The surface covered by the binder, a 119-residue nanobody, centred on a glycine- and glutamine-rich loop of a bacterial methylated-DNA--protein-cysteine methyltransferase, and extended over a second loop and nearby helices. All structures and outcomes here were computed, and none was measured in a laboratory.

Target sequence: MTYYKMIYHSPLGPLSLVADESGLRGAWFVGQKYFENGLSGQVIEASNPFLEQTAQLLDAYFASQDVDFSSLTLADAGTDFQKRVWSYLSQIPKGKTVTYGRIARDLDIASAQAVGGAVGRNPFSIIIPCHRVLGSQGQMTGYAGGLDKKLWLLNHEAAKIDRKK

Starting nanobody: DVQLVESGGGLVQAGGSLRLSCAASGFTISTYAMYWGRQAPGKGREWVSGINWPDGSTYYADSVKGRFTISRDNAKNTLYLQMNNLKPEDTALYYCARYDEDSGPNWYWGQGTQVTVSS

Folding the sequences together gives this model.
């Protein structure tokens, strides 16, 4: 498998963006837990259309524009269980949060801990919004990029640029 | 019923300090993660600090880190925010909040206490 990689420079530090011929394979904060996990091939430091599209959407996201990350084609990654959880996460709206327990109940999964494991292994930081998941009593916990980034992202998504009448 | 009552706001010069209080009733604050947020006029809400349950670990927005300290007094069922080295950009309505999982991602929060930092 041949992967294409670029570094996206964000307000939260560098993100490694990786794509293959079929789509975006991952977006990882450099230094995060599970960094670039599952890459099993040659990595070429060169752009491709999926990386360019991802960078453009991230530019809009950090500029506080409304962004539809579902327009990205994601490469097949993860187990069937992980993909069920990640698909759920992708539907959490900006400015909203859910708990690990709520995800488990909605997906009819017996173990919220198993949900937490899948959430933490999300290879698509920001794009699949695992930062929008809280502990059952509201705990800010469980973000592979660190809790300071999780808080920053939640505040960024709640912020408004001159709003309401 | 869950009720949160903030106090301790006021007018202060830049570089000054204030301590905010949040008296909670209808639940025990030591069994929930608790948060301080703020909202400046014409702006969205911003979470500035939280204190986790059960371990009591704390976290802060970058804009207040090193200047603000969250704490709680479980015997008084009260949450605090010590604000030091205040800046004009800290001017906002400050409120405390508790997450409510049972009805979806809802928050209990009070009416807030105004903090105004003059240059």
């Amino acid at each position: 498998m041949t992967y294409y990689k670029m570094i996206y420079h964000s307000p939260l530090g560098p993100l490694s963006l990786v794509a293959d011929e079929s789509g975006l394979r991952g977006a990882w904060f450099v230094g995060q837990k599970y960094f670039e996990n599952g890459l099993s091939g040659q990595v070429i430091e060169a752009s491709n259309p999926f990386l360019e599209q991802t960078a453009q959407l991230l530019d809009a996201y950090f500029a506080s524009q409304d962004v539809d990350f579902s327009s990205l084609t994601l490469a097949d990654a993860g187990t069937d269980f992980q993909k069920r959880v990640w698909s759920y996460l992708s539907q959490i709206p900006k400015g909203k949060t859910v708990t690990y327990g709520r995800i488990a109940r909605d997906l009819d999964i017996a173990s919220a801990q198993a949900v937490g494991g899948a959430v933490g292994r999300n290879p698509f930081s920001i794009i699949i919004p695992c930062h929008r998941v809280l502990g059952s009593q509201g705990q800010m916990t469980g973000y592979a990029g660190g809790l300071d980034k999780k808080l920053w992202l939640l505040n960024h998504e709640a912020a408004k640029i001159d709003r309401k009448k | 019923d869950v009720q949160l009552v903030e106090s301790g706001g006021g007018l202060v010069q830049a570089g000054g300090s204030l301590r905010l209080s949040c008296a909670a009733s209808g639940f025990t604050i030591s069994t929930y993660a608790m948060y301080w947020g703020r909202q400046a006029p014409g702006k969205g809400r911003e979470w500035v600090s939280g204190i986790n349950w059960p371990d009591g670990s704390t976290y802060y927005a970058d804009s207040v880190k090193g200047r603000f300290t969250i704490s709680r007094d479980n015997a008084k069922n009260t949450l605090y925010l010590q604000m030091n080295n205040l800046k004009p950009e800290d001017t906002a309505l400050y409120y405390c909040a508790r997450y409510d999982e049972d009805s979806g991602p809802n928050w209990y929060w009070g009416q807030g206490t105004q903090v105004t930092v003059s240059s």

Numbering runs sequentially along each chain, without an antibody scheme. At the start, the binder's CDR1 and CDR2 held target residues Q137 to M140, its CDR3 reached T99, R105, L134 and G138, and its framework rested against helical L151 and N155. This design served as the first lead.

## Step 1: T31Q/A33N/W107S

With T31Q/A33N/W107S, interaction with the target was predicted to be strongly disfavoured relative to the start. Binder T31 had grazed target Q137, A33 had shared a backbone hydrogen bond with Q137 and nestled against G138 and Q139, and W107 had covered L134. The variant could not be placed reliably, and no single substitution could be blamed.

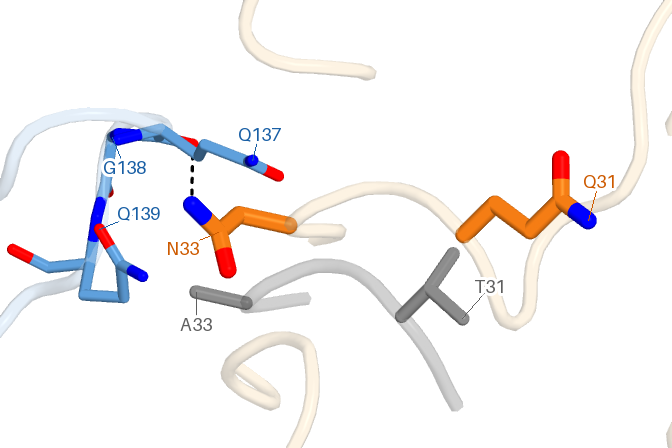
A33N and T31Q near target Q137, G138 and Q139, with old side chains gray, new ones orange and target residues blue. In every panel, a dashed line is a polar contact in that particular model; the description keeps to bonds found in a majority of the models.

## Step 2: N52H

After N52H, the modelled interface was plausibly much less stable. Binder N52, in CDR2, had lain against target Q139 and hydrogen-bonded to the M140 backbone. Histidine gave no dependable binding geometry, perhaps because its ring could not reproduce the small amide's fit.

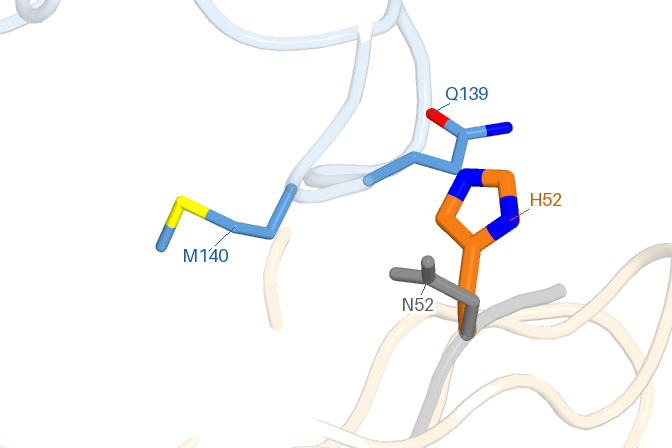
N52H laid onto the earlier design's pose, beside target Q139 and M140.

## Step 3: W53L/Y99L/P105D

The W53L/Y99L/P105D variant looked like a better binder in the prediction, and became the current lead. Binder L53 stayed against target Q137 but lost a backbone hydrogen bond to Q139. L99 kept tyrosine's contact with target G138 but not with T99 or L134, and D105 brushed T97 where proline had had no steady partner. Binder E101 also lost its links to target T99 and R105. These changes, mostly losses, did not explain the gain.

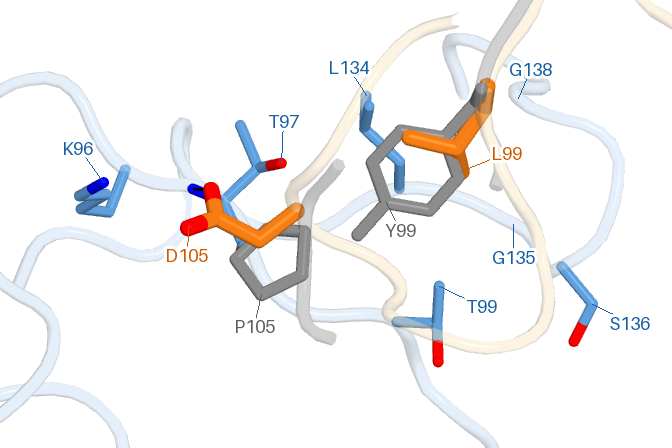
Y99L and P105D with target residues including T97, T99, L134 and G138.

## Step 4: Y35R/L99K/D105E

Y35R/L99K/D105E in the binder greatly weakened predicted binding. Y35 had hydrogen-bonded to the target's G138 backbone and leaned on M140, L99 had met G138, and D105 had skimmed T97. The variant's placement was uncertain. Two new positive charges facing uncharged residues may have been costly.

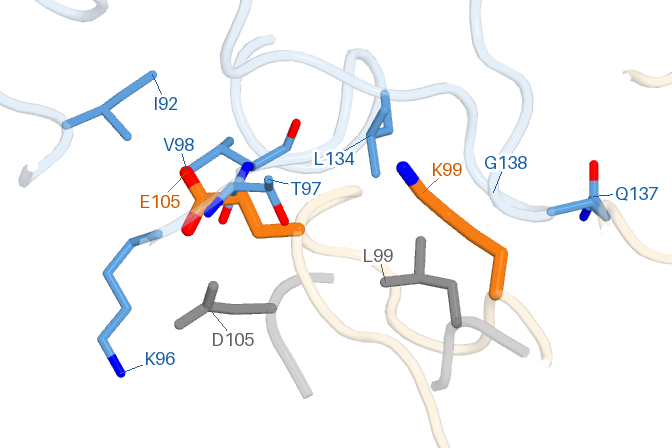
L99K and D105E laid onto the earlier design's pose, near target K96, T97, L134 and G138.

## Step 5: Y35M/N52I

Under Y35M/N52I, the computed interaction was heavily disfavoured. Both original side chains had hydrogen-bonded to the target backbone, Y35 at G138 and N52 at M140. Nonpolar replacements are poorly suited to that role, which may be why no trustworthy complex emerged.

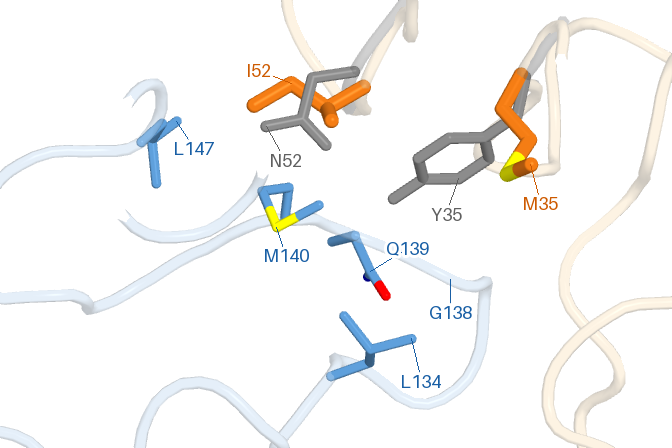
N52I and Y35M laid onto the earlier design's pose, around target G138, Q139 and M140.

## Step 6: L53H/G104H

The predicted interface after L53H/G104H was plausibly more stable, and both substitutions were carried forward. Binder position 53 exchanged contact with target Q137 for a light touch on Q139. G104 had only skirted target T97 to T99, whereas H104 rested against helical R102. The added side chain may have filled unused space, though its effect was not isolated.

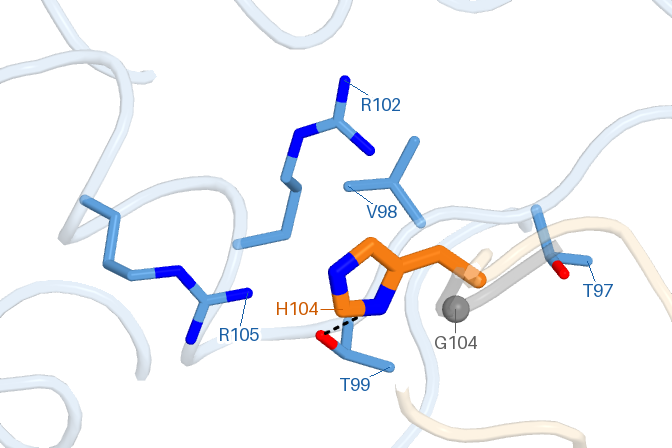
G104H beside target T97, V98, T99, R102 and R105.

## Step 7: N52L

As modelled, N52L looked like a far worse binder than the current lead. No convincing placement was found. Leucine is close to asparagine in size but cannot make its side-chain hydrogen bond to the target's M140 backbone, suggesting that size alone was insufficient here.

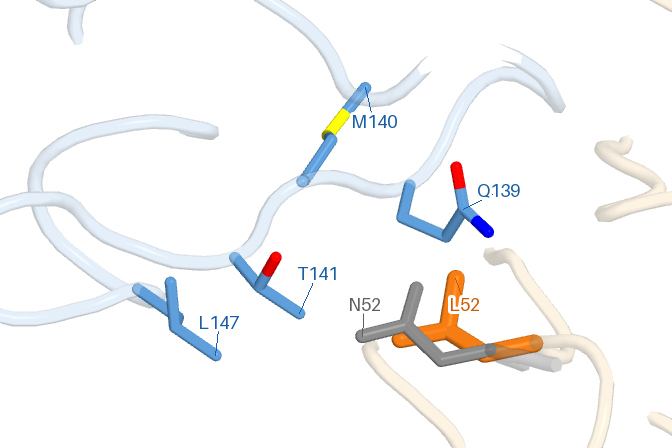
N52L among target Q139, M140, T141 and L147.

## Step 8: Y35R

Y35R alone sharply weakened computed binding, and left the binder's position unresolved. Tyrosine had offered a hydroxyl to the target's G138 backbone and a ring to M140. Flexible, charged arginine probably could not do both jobs, and could have been enough to account for step 4.

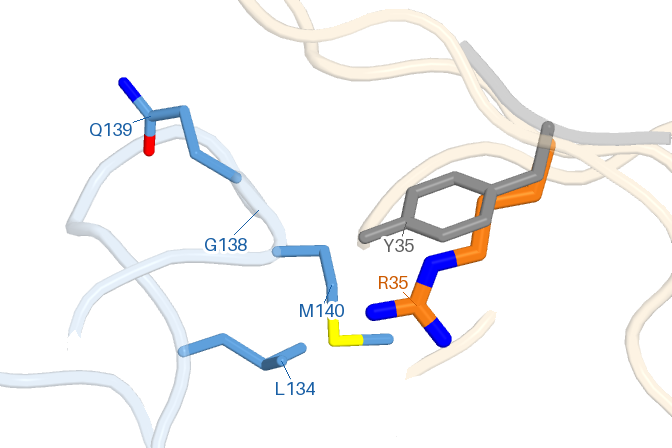
Y35R facing target L134, G138, Q139 and M140.

## Step 9: H104Y

With H104Y, interaction was predicted to be favoured, making this variant the current lead. Binder Y104 retained histidine's contact with target R102 and added P93 and V98, nonpolar partners that plausibly suited the larger ring. Elsewhere, binder L99 reached target L134, while binder D102 gained contact with G101 and a backbone hydrogen bond with S136.

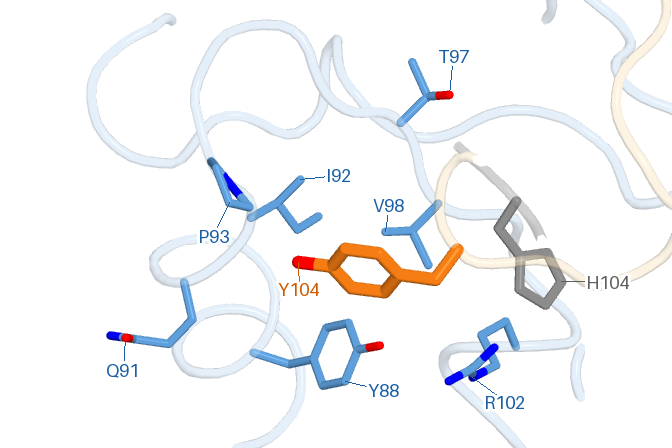
H104Y with surrounding target residues, including P93, V98 and R102.

## Step 10: Y104P

After Y104P, the modelled interface was plausibly about as stable as before, and the current lead kept tyrosine. Proline traded the ring's contacts for a backbone hydrogen bond to target K96. Among other shifts, binder E101 left target Q137 for a hydrogen bond to T99 and a salt bridge with R105, which may have compensated.

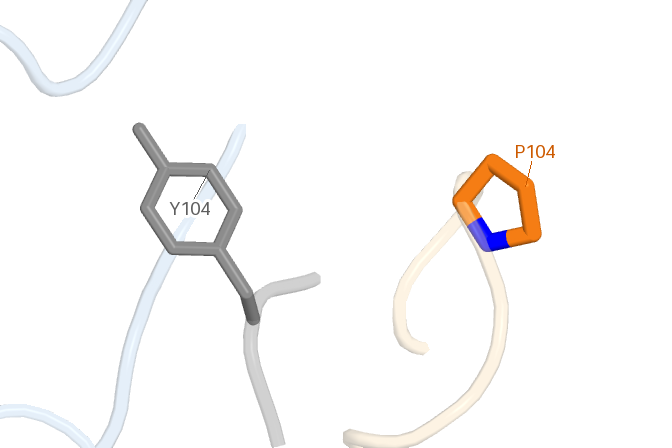
Y104P with the old binder laid onto the new pose, and no target residue near enough to draw.

## Step 11: N52W/E101S

The N52W/E101S variant looked like a much poorer binder in the prediction. W52 lay against target Q137 and Q139 but lacked asparagine's bond to M140, and S101 lost glutamate's bond to Q137. Binder H53 and D102 also lost backbone hydrogen bonds. Extra bulk apparently could not replace these polar links.

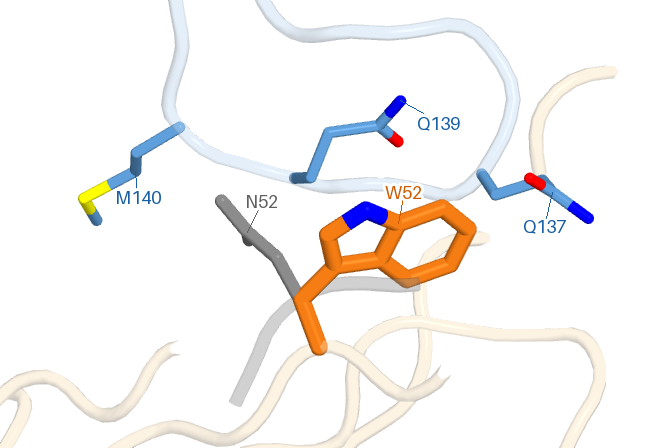
N52W next to target Q137, Q139 and M140.

## Step 12: N52D

N52D in the binder severely weakened predicted binding. Aspartate preserved both the contact with target Q139 and the bond to the M140 backbone, so its own contacts did not explain the drop. A negative charge may have been costly to bury, and binder E101 also lost its bond to target Q137.

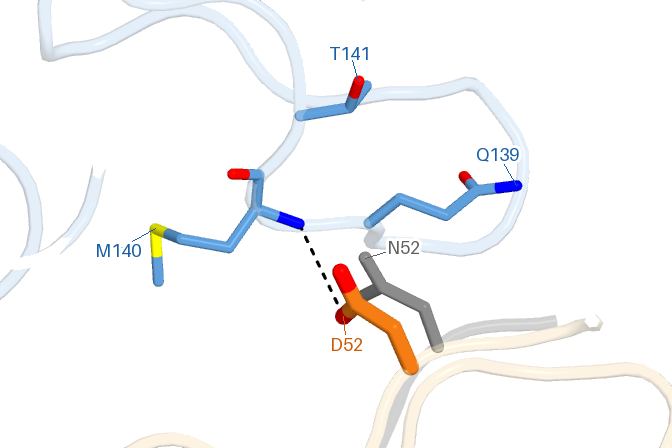
N52D alongside target Q139, M140 and T141.

## Step 13: D105Q

Under D105Q, the computed interaction was strongly disfavoured. In the current lead, binder D105 formed a salt bridge with target K96 and hydrogen bonds to the backbone and side chain of T97. Glutamine touched both residues without those bonds, suggesting that aspartate's charge and short reach mattered.

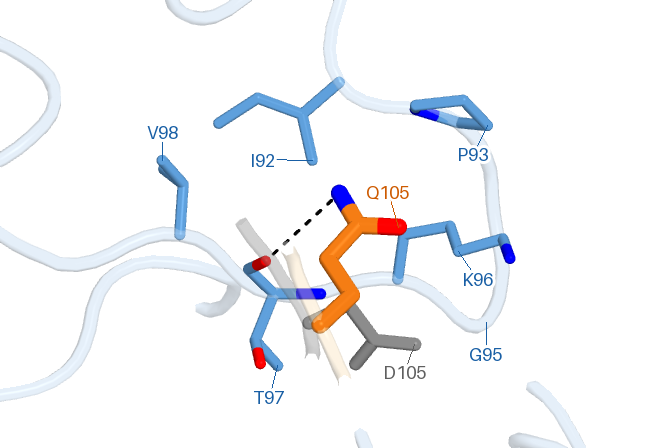
D105Q by the target loop containing G95, K96, T97 and V98.

## Step 14: S103N/D105Y

The modelled interface after S103N/D105Y was plausibly far less stable. Binder N103 lost the backbone hydrogen bonds that serine had made to target T99. Y105 spread over target P93 and K96 to V98, but without aspartate's salt bridge or hydrogen bonds. Broader coverage seemingly did not offset the combined losses.

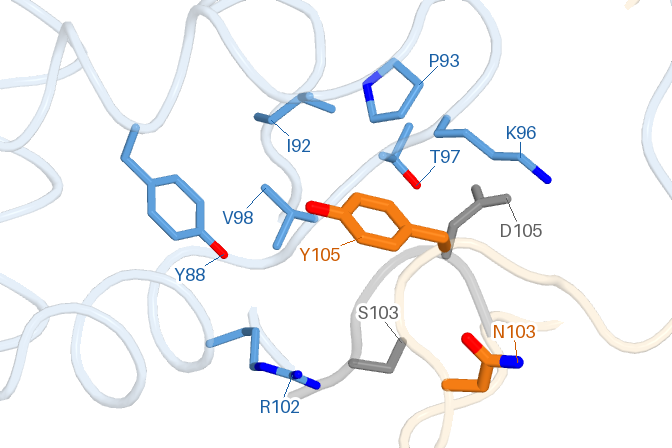
D105Y and S103N near target P93, K96, T97, V98 and R102.

## Step 15: D102F/Y104L

D102F/Y104L looked, by computation, like a far worse binder than the current lead. Binder D102 had engaged target G101, R105 and S136, whereas phenylalanine found no steady partner. L104 merely grazed target K96, leaving P93, V98 and R102. Binder D62 also approached the like-charged target D148, possibly adding repulsion to a loosened CDR3.

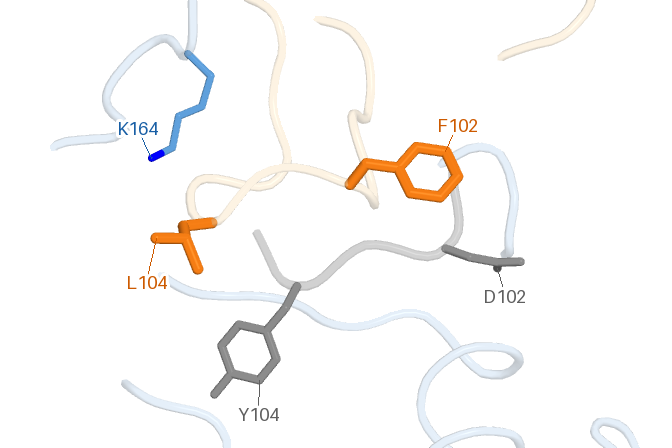
Y104L and D102F with target K164, the old binder laid onto the new pose.

## Step 16: T31D/A33V/H53S

T31D/A33V/H53S greatly reduced expected binding. Binder T31 had lightly met target Q137, while A33 and H53 had used their backbones to bond with Q137 and Q139, respectively. Branched valine may have crowded this close approach, but without a reliable complex the cause remained open.

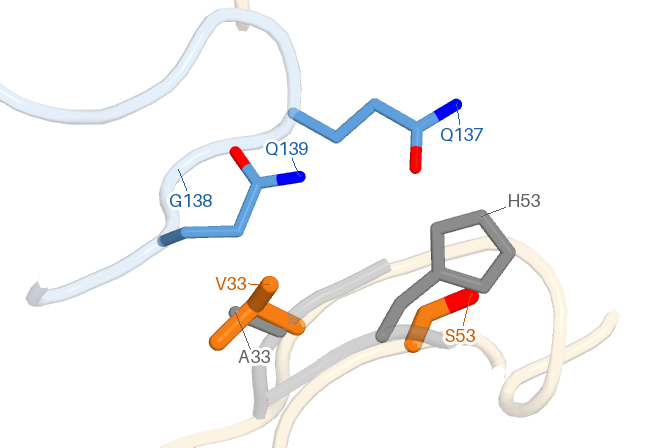
A33V and H53S beside target Q137, G138 and Q139.

## Step 17: Y32S

With Y32S, interaction was predicted to be heavily disfavoured. The CDR1 tyrosine had pressed against target Q137, which serine scarcely reached. Binder L99 and D102 lost contacts too, so the ring may have helped seat the wider interface.

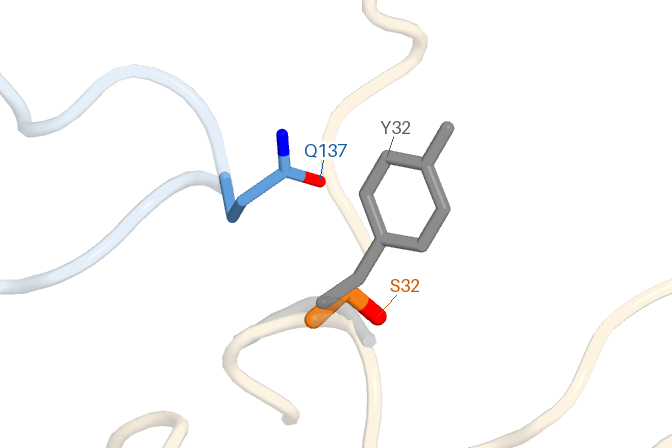
Y32S next to target Q137.

## Step 18: A33V/L99Y/Y104P

After A33V/L99Y/Y104P, the computed interface was plausibly much less stable. The binder shifted, V33 lost alanine's backbone bond with target Q137, and P104 only brushed K96. Y99 touched target T99, Q137 and G138 but left L134. Since proline had been tolerated alone, the other substitutions or their combination were likelier causes.

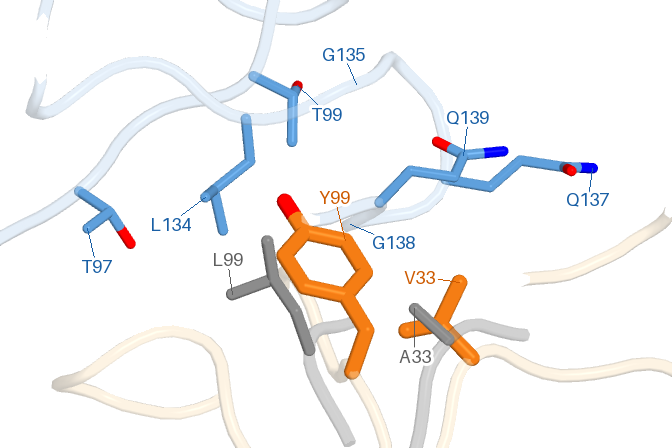
L99Y and A33V with target residues including T99, L134, Q137 and G138.

## The best design and what the target favoured

The step 9 variant was the best overall, with predicted binding far better than that of the start, from which it differed by W53H/Y99L/G104Y/P105D.

Final sequence: DVQLVESGGGLVQAGGSLRLSCAASGFTISTYAMYWGRQAPGKGREWVSGINHPDGSTYYADSVKGRFTISRDNAKNTLYLQMNNLKPEDTALYYCARLDEDSYDNWYWGQGTQVTVSS

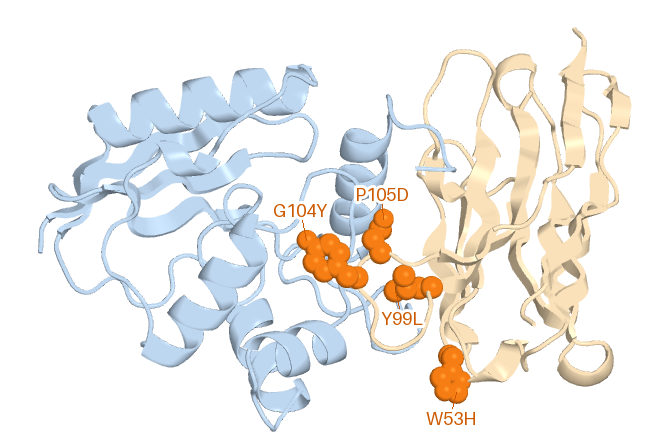
The whole final complex, with the target pale blue, the binder pale orange and side chains that differ from the start as orange spheres.

Along the target's Q137 to M140 loop, the predictions favoured a binder with an aromatic ring at 32, tyrosine at 35 and neutral asparagine at 52, the last two bonding to the target backbone. Small alanine at 33 also seemed preferable, although it was never changed alone.

In CDR3, they favoured a short acidic side chain at 105 for target K96 and T97. Tyrosine at 104 outperformed histidine, though proline did about as well as tyrosine. Support for binder L99, D102 and S103 came from their contacts and from combined substitutions. The framework contributed as well, with binder R45 to W47 lying along the target's C-terminal helix and tail.

The predictions argued against arginine at 35, serine at 32 and every replacement tried at 52, and more generally against giving up well-placed hydrogen bonds for bulk.